The target is a Dyella protein annotated as "pathogenicity locus", or possibly one domain of it. Its site is mostly helical, with a few loop residues, and mixes hydrophobic side chains with polar groups and two arginines.

Target sequence: MEQFSDWERGCLLDVPGIGLAVVSRLEQIGICTLDQLADAEVDDVLLQISTLLGAACWRTSPQARVAVMLAVALARHSAPLASSR

Starting antibody Fv: VH: QVQLVQSGAEVKKPGASVKVSCKASGYTFTDYDMHWVRQAPGQGLEWMGTIDPYIDLANYAQKFQGRVSMTRDTSTSTVYMELSSLRYEDTAVYYCARAYWDYDEDFSLSQFGGLGYWGQGTLVTVSS VL: QSVLTQPASVSGSPGQSITISCTGTSSDIGDYDSVSWYQQHPGKAPKLMIYEVSKRPSGVSSRFSGSKSGNTASLTISGLQAEDEADYYCFSGADGPGRVFGGGTKLTVL

Here is the predicted structure of the unmutated complex.
């Protein structure tokens, strides 16, 4: 299974609500770079994790939505720096 | 008040199928997973599977793959568990249980909450 | 595939504290906070006592607490009372189709 780099993981862990377990869930649904996360739709991420875990709380939780929104926003800010260099 | 009311006891012969219903009330039916757990006489709890009633997606324990089907009817707020090819060892009390979580500040994104509300149980007896 | 190991029985006297262990793997317990604990009296449905390792649902006595260390989760009951005599099960919700109960622990209050 592909993984975020150490730098990328460090960025994600600074997002409120995003711990190592959530980073692992992103990797398990096939998101393992900030470039991929930047291109993701929040509702699709929530649904894929909900489906992976069989746990509706991921698609219904306001906290999960906010955390994923912030992670995608982080990725979008970081992706231009990574690609342009 | 959250309530889960299950269908009544069943007696079945080996090789038959049984379909147990669980009617939910007191909450938004499609917001929570419904789980099925069984307990053979004198034995422990055994998780069988779960269904997300909004997207109609079930996840089954490996032991029951191919023999169990979990479905729901959103118009009646009811989930169903059907177990086929019944054997004597399938004699058990079958419970539906709704997922529990609290959306307060302590909710963890990495977690399954728990089985917070339970039906009264349905005894299924498999005998000749 | 997951197996959660609990002691078959534990006992204590009224007023004492007891701890029930639940041991699994890193994928069941160690890496995730998905353990819940259930109390079951004879002839009754199980009751959720602890979820997400250490959280108590509304209405559950503060005498019940949960924790984990490595791959072992623990349920601690302080101020033991006669009504605490029951079967106790741990459950791991970390893996979708791999969700599993422990074998159960019979608590006797002497």
């Amino acid at each position: 299974m592909e993984q975020f780099s150490d730098w990328e993981r460090g960025c994600l862990l600074d997002v409120p609500g995003i711990g190592l377990a959530v980073v692992s869930r992103l990797e398990q649904i096939g998101i393992c770079t900030l470039d991929q996360l930047a291109d993701a739709e929040v509702d699709d991420v929530l649904l894929q994790i909900s489906t992976l875990l069989g746990a509706a709380c991921w698609r219904t939780s306001p906290q999960a939505r906010v955390a994923v929104m912030l992670a995608v926003a982080l990725a979008r800010h970081s992706a231009p720096l990574a690609s342009s260099r | 008040q959250v309530q889960l009311v299950q269908s009544g006891a069943e007696v079945k012969k080996p090789g038959a199928s049984v379909k147990v219903s669980c009617k939910a009330s007191g909450y938004t039916f499609t917001d929570y997973d419904m789980h099925w757990v069984r307990q053979a006489p004198g034995q422990g709890l055994e998780w069988m599977g779960t269904i997300d009633p909004y997207i109609d997606l079930a996840n089954y324990a490996q032991k029951f793959q191919g023999r169990v089907s979990m479905t729901r009817d959103t118009s009646t707020s009811t989930v169903y568990m059907e177990l086929s090819s019944l054997r004597y060892e399938d004699t058990a009390v079958y419970y539906c249980a709704r997922a529990y979580w609290d959306y307060d500040e302590d909710f963890s994104l990495s977690q399954f909450g728990g089985l917070g509300y339970w039906g009264q149980g349905t005894l299924v007896t498999v005998s000749s | 595939q997951s197996v959660l190991t609990q002691p078959a029985s534990v006992s204590g006297s009224p007023g004492q504290s007891i701890t029930i262990s639940c041991t699994g793997t890193s994928s069941d317990i160690g890496d995730y906070d998905s353990v819940s604990w259930y109390q079951q009296h004879p002839g009754k449905a199980p009751k959720l006592m602890i979820y997400e390792v250490s959280k108590r649902p509304s209405g559950v006595s503060s005498r019940f607490s949960g924790s984990k260390s490595g791959n072992t989760a623990s349920l601690t009951i302080s101020g033991l009372q006669a009504e605490d005599e029951a079967d106790y099960y741990c459950f791991s919700g970390a893996d979708g189709p791999g969700r599993v109960f422990g074998g159960g622990t019979k608590l006797t209050v002497l």

Binder residues are marked HC (heavy chain) or LC (light chain), and unmarked residues belong to the target. Numbering runs sequentially along each chain. All structures and all changes in binding are computed predictions, unconfirmed by experiment.

## Round 1: HC D52K and HC Y103L

In the starting design, HC D52 forms a salt bridge with target R59. HC Y103 lies against T60, S61 and P62, hydrogen bonding to T60 and, through its backbone, to Q63. Replacing both is expected to reduce affinity sharply. No reliable complex emerges. Lysine beside R59 plausibly brings repulsion, though losing the tyrosine may also matter.

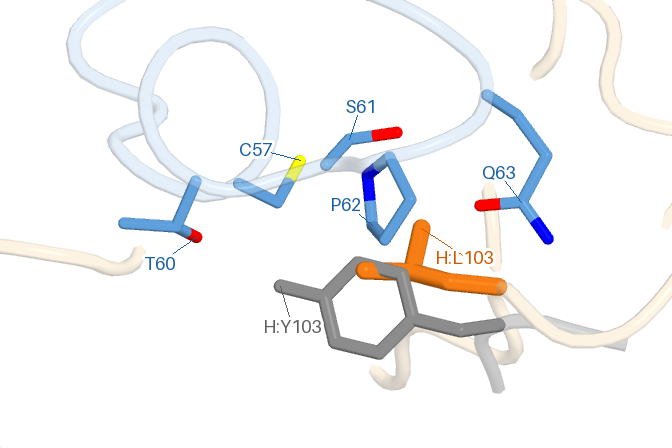
HC Y103L near target T60, S61, P62 and Q63, with the old side chain gray, the new one orange and target residues blue. Throughout, dashed lines are the polar contacts of just the one model drawn; the discussion ignores those that don't recur across predictions.

## Round 2: HC L57S and LC D95N

HC L57 rests on target T51, while LC D95 has no lasting contact. The pair is expected to enhance affinity and becomes the current lead. Serine only grazes T51, and asparagine finds no steady partner. HC Q111 gains packing and a hydrogen bond with W58, while HC L109 loses its bond to W58 and HC S110 its packing on A21. This rearrangement may explain the gain.

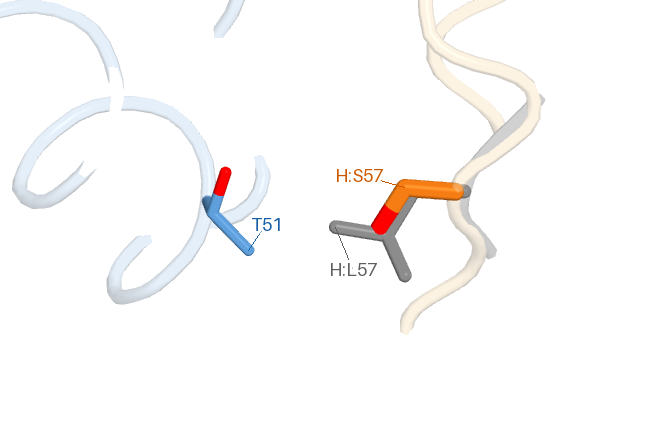
HC L57S beside target T51.

## Round 3: HC Y54L and LC A94G

HC Y54 leans on target R59, and the backbone of LC A94 hydrogen bonds to R25. Affinity is expected to be enhanced, so both substitutions are carried forward. Both contacts survive, HC F112 now meets L53, and HC Q111 releases W58. Smaller residues may let the loops settle more comfortably.

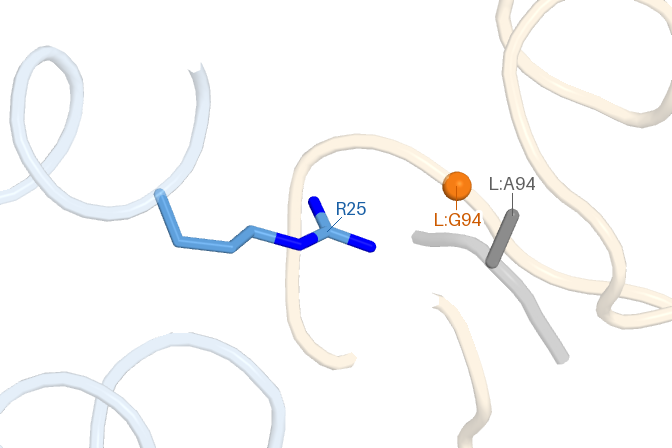
LC A94G beside target R25.

## Round 4: HC L54V and LC G94A

These substitutions shorten the leucine against target R59 and restore a methyl where the backbone binds R25. They are expected to reduce affinity and are dropped. Both interactions persist, so the contacts do not explain the loss.

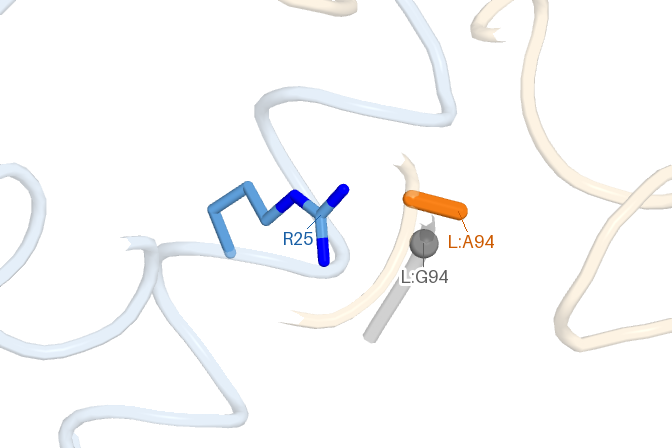
LC G94A beside target R25.

## Round 5: LC Y32F and LC P97A

LC Y32 hydrogen bonds to target S24 and lies against R25; LC P97 skims L52, L53 and G54. Reduced affinity is expected, and the current lead stands. Phenylalanine packs against S24 and R25, alanine makes no steady contact, and the LC N95 backbone gains a bond to R25. Losing the hydroxyl or the proline's rigidity could be responsible.

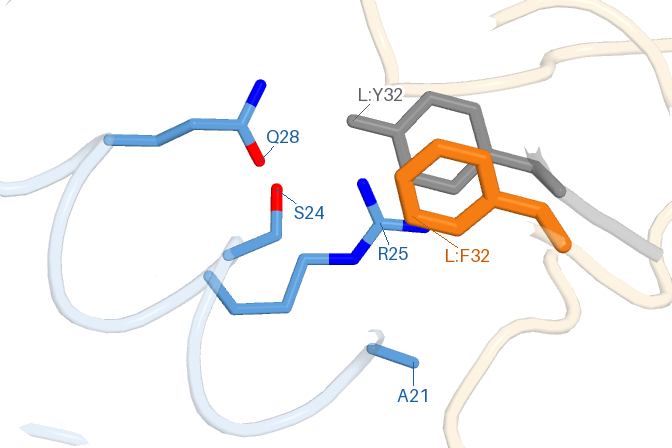
LC Y32F among target A21, S24, R25 and Q28.

## Round 6: LC Y32E and LC R99S

The same tyrosine, on target S24 and R25, changes alongside an arginine that hydrogen bonds to the backbone of L53 and G54. This is expected to reduce affinity greatly, and neither substitution stays. Neither new residue holds the target, and the binder shifts, exchanging several other contacts. The original side chains probably help anchor the light chain.

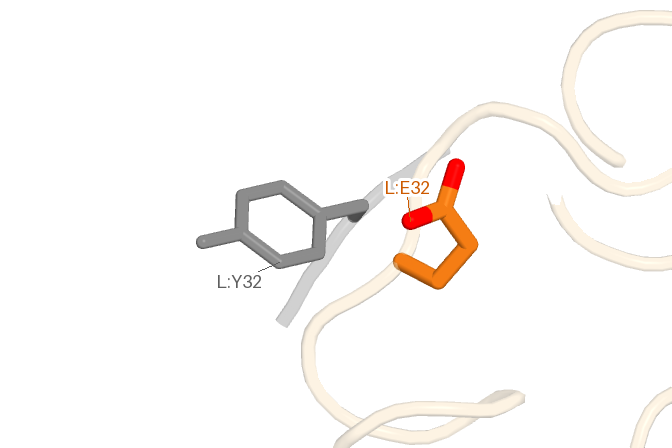
LC Y32E, with the old binder overlaid on the new pose and no target residue near enough to draw.

## Round 7: HC S110Y and LC Y32S

HC S110 only brushes target A21 and R25, whereas LC Y32 engages S24 and R25. The exchange is expected to reduce affinity and is set aside. The new tyrosine packs against V22 and W58, with a backbone hydrogen bond to W58, but LC S32 is disengaged and HC F112 leaves L53. The losses apparently outweigh the additions.

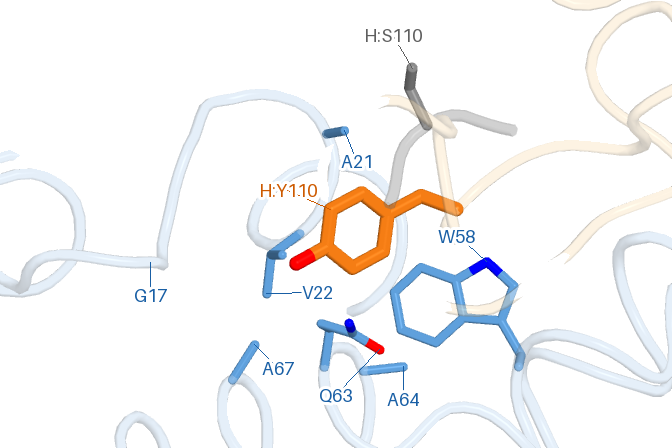
HC S110Y near target A21, V22 and W58.

## Round 8: HC F107L and LC G96R

HC F107 covers target C57, S61 and Q63, and LC G96 lightly touches L52 and L53. A large reduction in affinity is expected, leaving the current lead unchanged. Leucine barely reaches Q63, and arginine only grazes L53. Lost aromatic packing is a likely cost, and replacing glycine may also strain its loop.

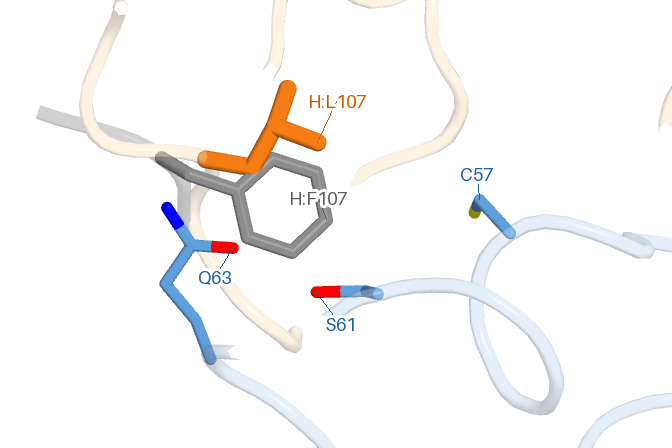
HC F107L beside target C57, S61 and Q63.

## Round 9: HC T50I and HC N59T

Both original residues sit at the edge of target G54, and HC N59 also brushes T51. Together the substitutions are expected to reduce affinity severely, and they are discarded. The binder cannot be placed with confidence, and such faint original contacts offer no clear explanation.

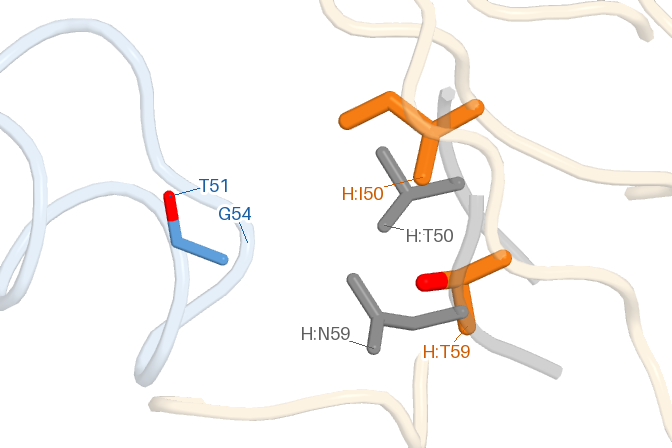
HC T50I and HC N59T near target T51 and G54.

## Round 10: HC D52Y and HC L54I

Both positions meet target R59, HC D52 by a salt bridge and HC L54 by packing. Expected affinity is greatly reduced, so the current lead remains. There is no dependable pose to inspect. As in round 1, removing the arginine's negative partner is a plausible cause.

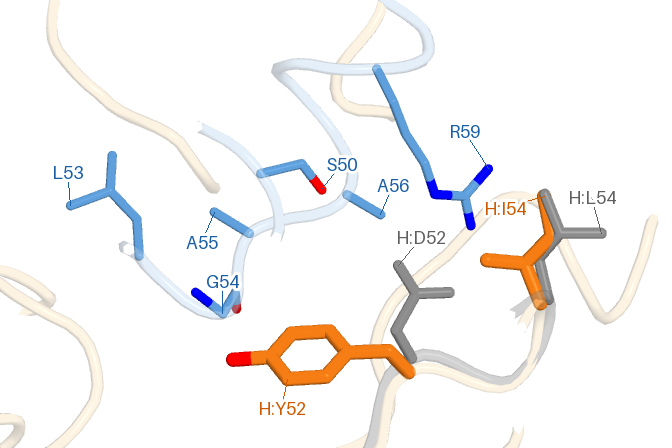
HC D52Y and HC L54I overlaid on the earlier pose, near target A55, A56 and R59.

## Round 11: HC F112I and LC I29V

HC F112 rests against target L53, and LC I29 has no regular contact. This pair is expected to enhance affinity and joins the current lead. HC I112 packs against A55 instead, while LC V29 stays off the target. A compact branched side chain may fit this spot better, although an indirect light-chain effect is also possible.

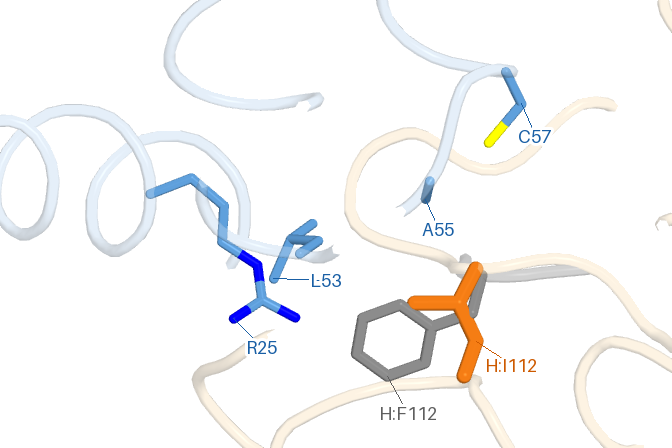
HC F112I among target R25, L53, A55 and C57.

## Round 12: HC D52Y and LC G94T

HC D52 still pairs with target R59, while LC G94 now only skims R25 and L53. The substitutions are expected to reduce affinity steeply and are not kept. Again no trustworthy complex results. Three variants lacking this aspartate, each with a different second substitution, share that fate, which suggests the salt bridge matters.

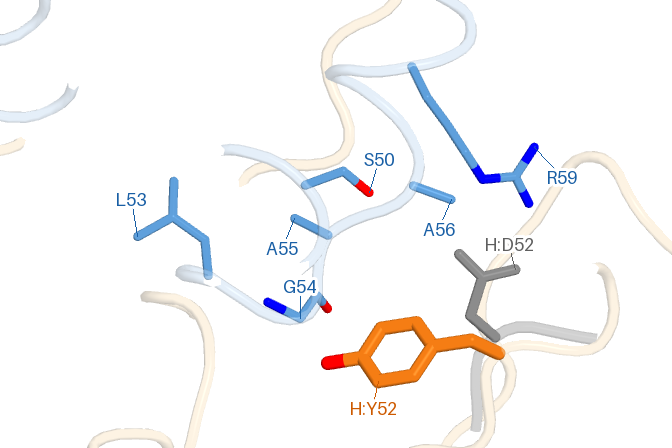
HC D52Y overlaid on the earlier pose, near target A55, A56 and R59.

## Round 13: HC L109Y and LC Y32H

HC L109 nestles among target G17, V22, W58, Q63 and A64. LC Y32 lies on A21 and R25 and bonds to S24. Changing both is expected to reduce affinity greatly; the current lead holds. HC Y109 keeps all that packing except G17 and adds hydrogen bonds to W58 and Q63, but LC H32 disengages and HC Q111 loses a backbone bond to W58. Losing the light-chain tyrosine probably contributes, perhaps alongside crowding at HC 109.

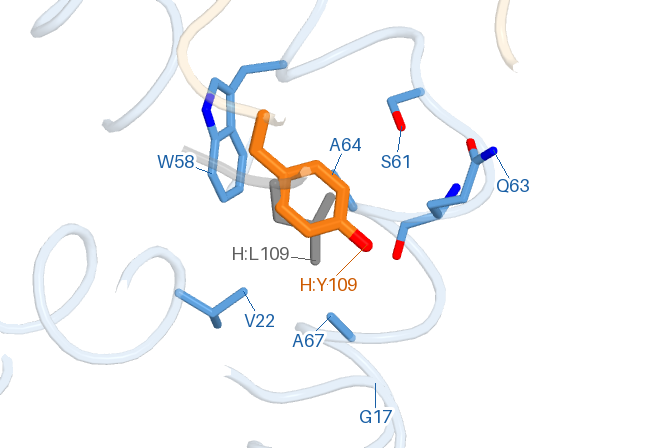
HC L109Y among target G17, V22, W58, Q63 and A64.

## Round 14: LC G96I and LC R99T

LC G96 brushes target L52 and L53, and LC R99 binds the backbone of L53 and G54. Sharply reduced affinity is expected, and the pair is dropped. The pose is uncertain, but threonine is probably too short to reach the backbone carbonyls, and isoleucine may not suit the glycine's place.

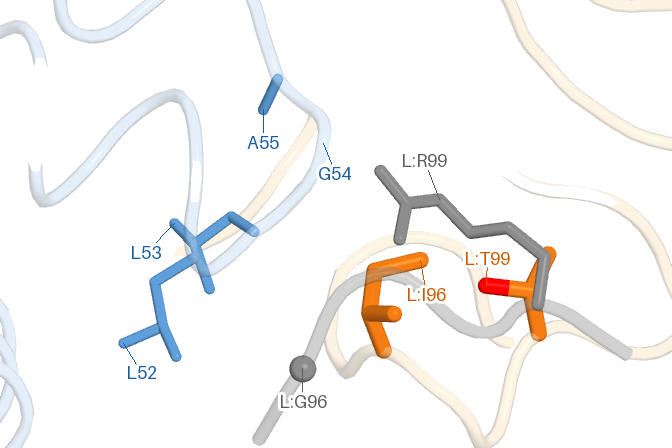
LC R99T and LC G96I beside target L52, L53, G54 and A55.

## Round 15: HC L54I and HC F107L

HC L54 contacts target R59, and HC F107 spans C57, S61 and Q63. The combination is expected to reduce affinity and is not adopted. Isoleucine stays on R59, whereas the new leucine moves to P16. As in round 8, leucine seems unable to cover the ring's patch.

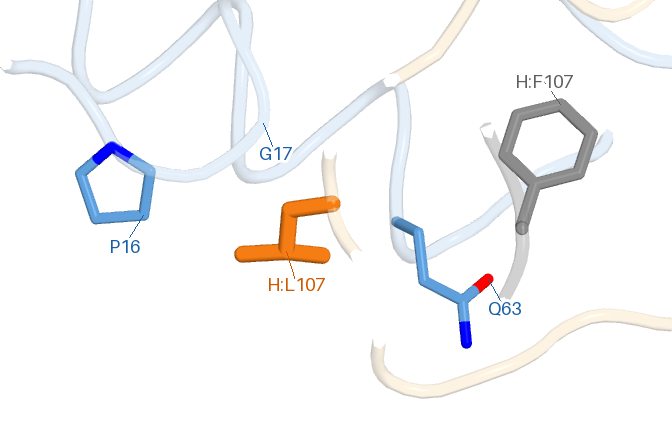
HC F107L near target P16, G17 and Q63, with the old binder overlaid on the new pose.

## Round 16: HC D33N and LC N95L

HC D33 sits against target A55 and A56 and hydrogen bonds to the A56 backbone; LC N95 bonds to Q28. These substitutions are expected to reduce affinity severely, and neither is retained. No convincing pose is found. Asparagine is a weaker acceptor than aspartate, and a leucine side chain cannot hydrogen bond, so either could contribute.

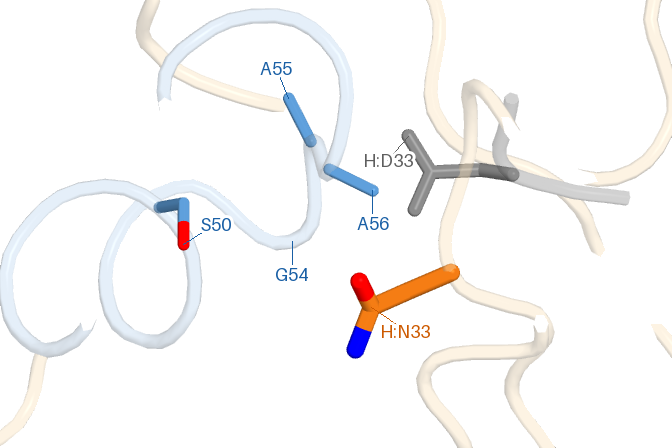
HC D33N near target S50, G54, A55 and A56.

## What the target wants

The best design combines HC Y54L, HC L57S, HC F112I, LC I29V, LC A94G and LC D95N, which together are expected to enhance affinity greatly over the start.

Final sequence: VH: QVQLVQSGAEVKKPGASVKVSCKASGYTFTDYDMHWVRQAPGQGLEWMGTIDPLIDSANYAQKFQGRVSMTRDTSTSTVYMELSSLRYEDTAVYYCARAYWDYDEDFSLSQIGGLGYWGQGTLVTVSS VL: QSVLTQPASVSGSPGQSITISCTGTSSDVGDYDSVSWYQQHPGKAPKLMIYEVSKRPSGVSSRFSGSKSGNTASLTISGLQAEDEADYYCFSGGNGPGRVFGGGTKLTVL

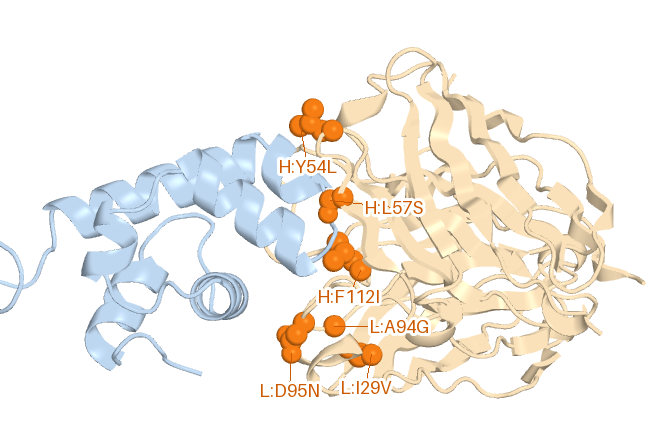
The whole final complex, with the target pale blue, the binder pale orange and side chains that differ from the start as orange spheres.

Because substitutions come in pairs, preferences at single positions are inferences. The predictions favor aspartate at HC 52 opposite target R59, with leucine alongside at HC 54. They also favor charged hydrogen-bonding partners, LC R99 and HC D33, for the target backbone from L53 to A56, and a polar LC N95 facing Q28.

Aromatic rings suit HC 103 and HC 107, over C57 and T60 to Q63, and tyrosine suits LC 32, where it meets both S24 and R25. Aliphatic side chains fit HC 109, beside V22 and W58, and HC 112, on A55. Small residues are favored at HC 57, LC 94 and LC 96.

The predictions argue against removing the charged anchors, replacing those rings, or assuming that lightly touching positions such as HC 50 and HC 59 are free to change. They favor trimming side chains around the anchors over giving up an anchor for new contacts elsewhere.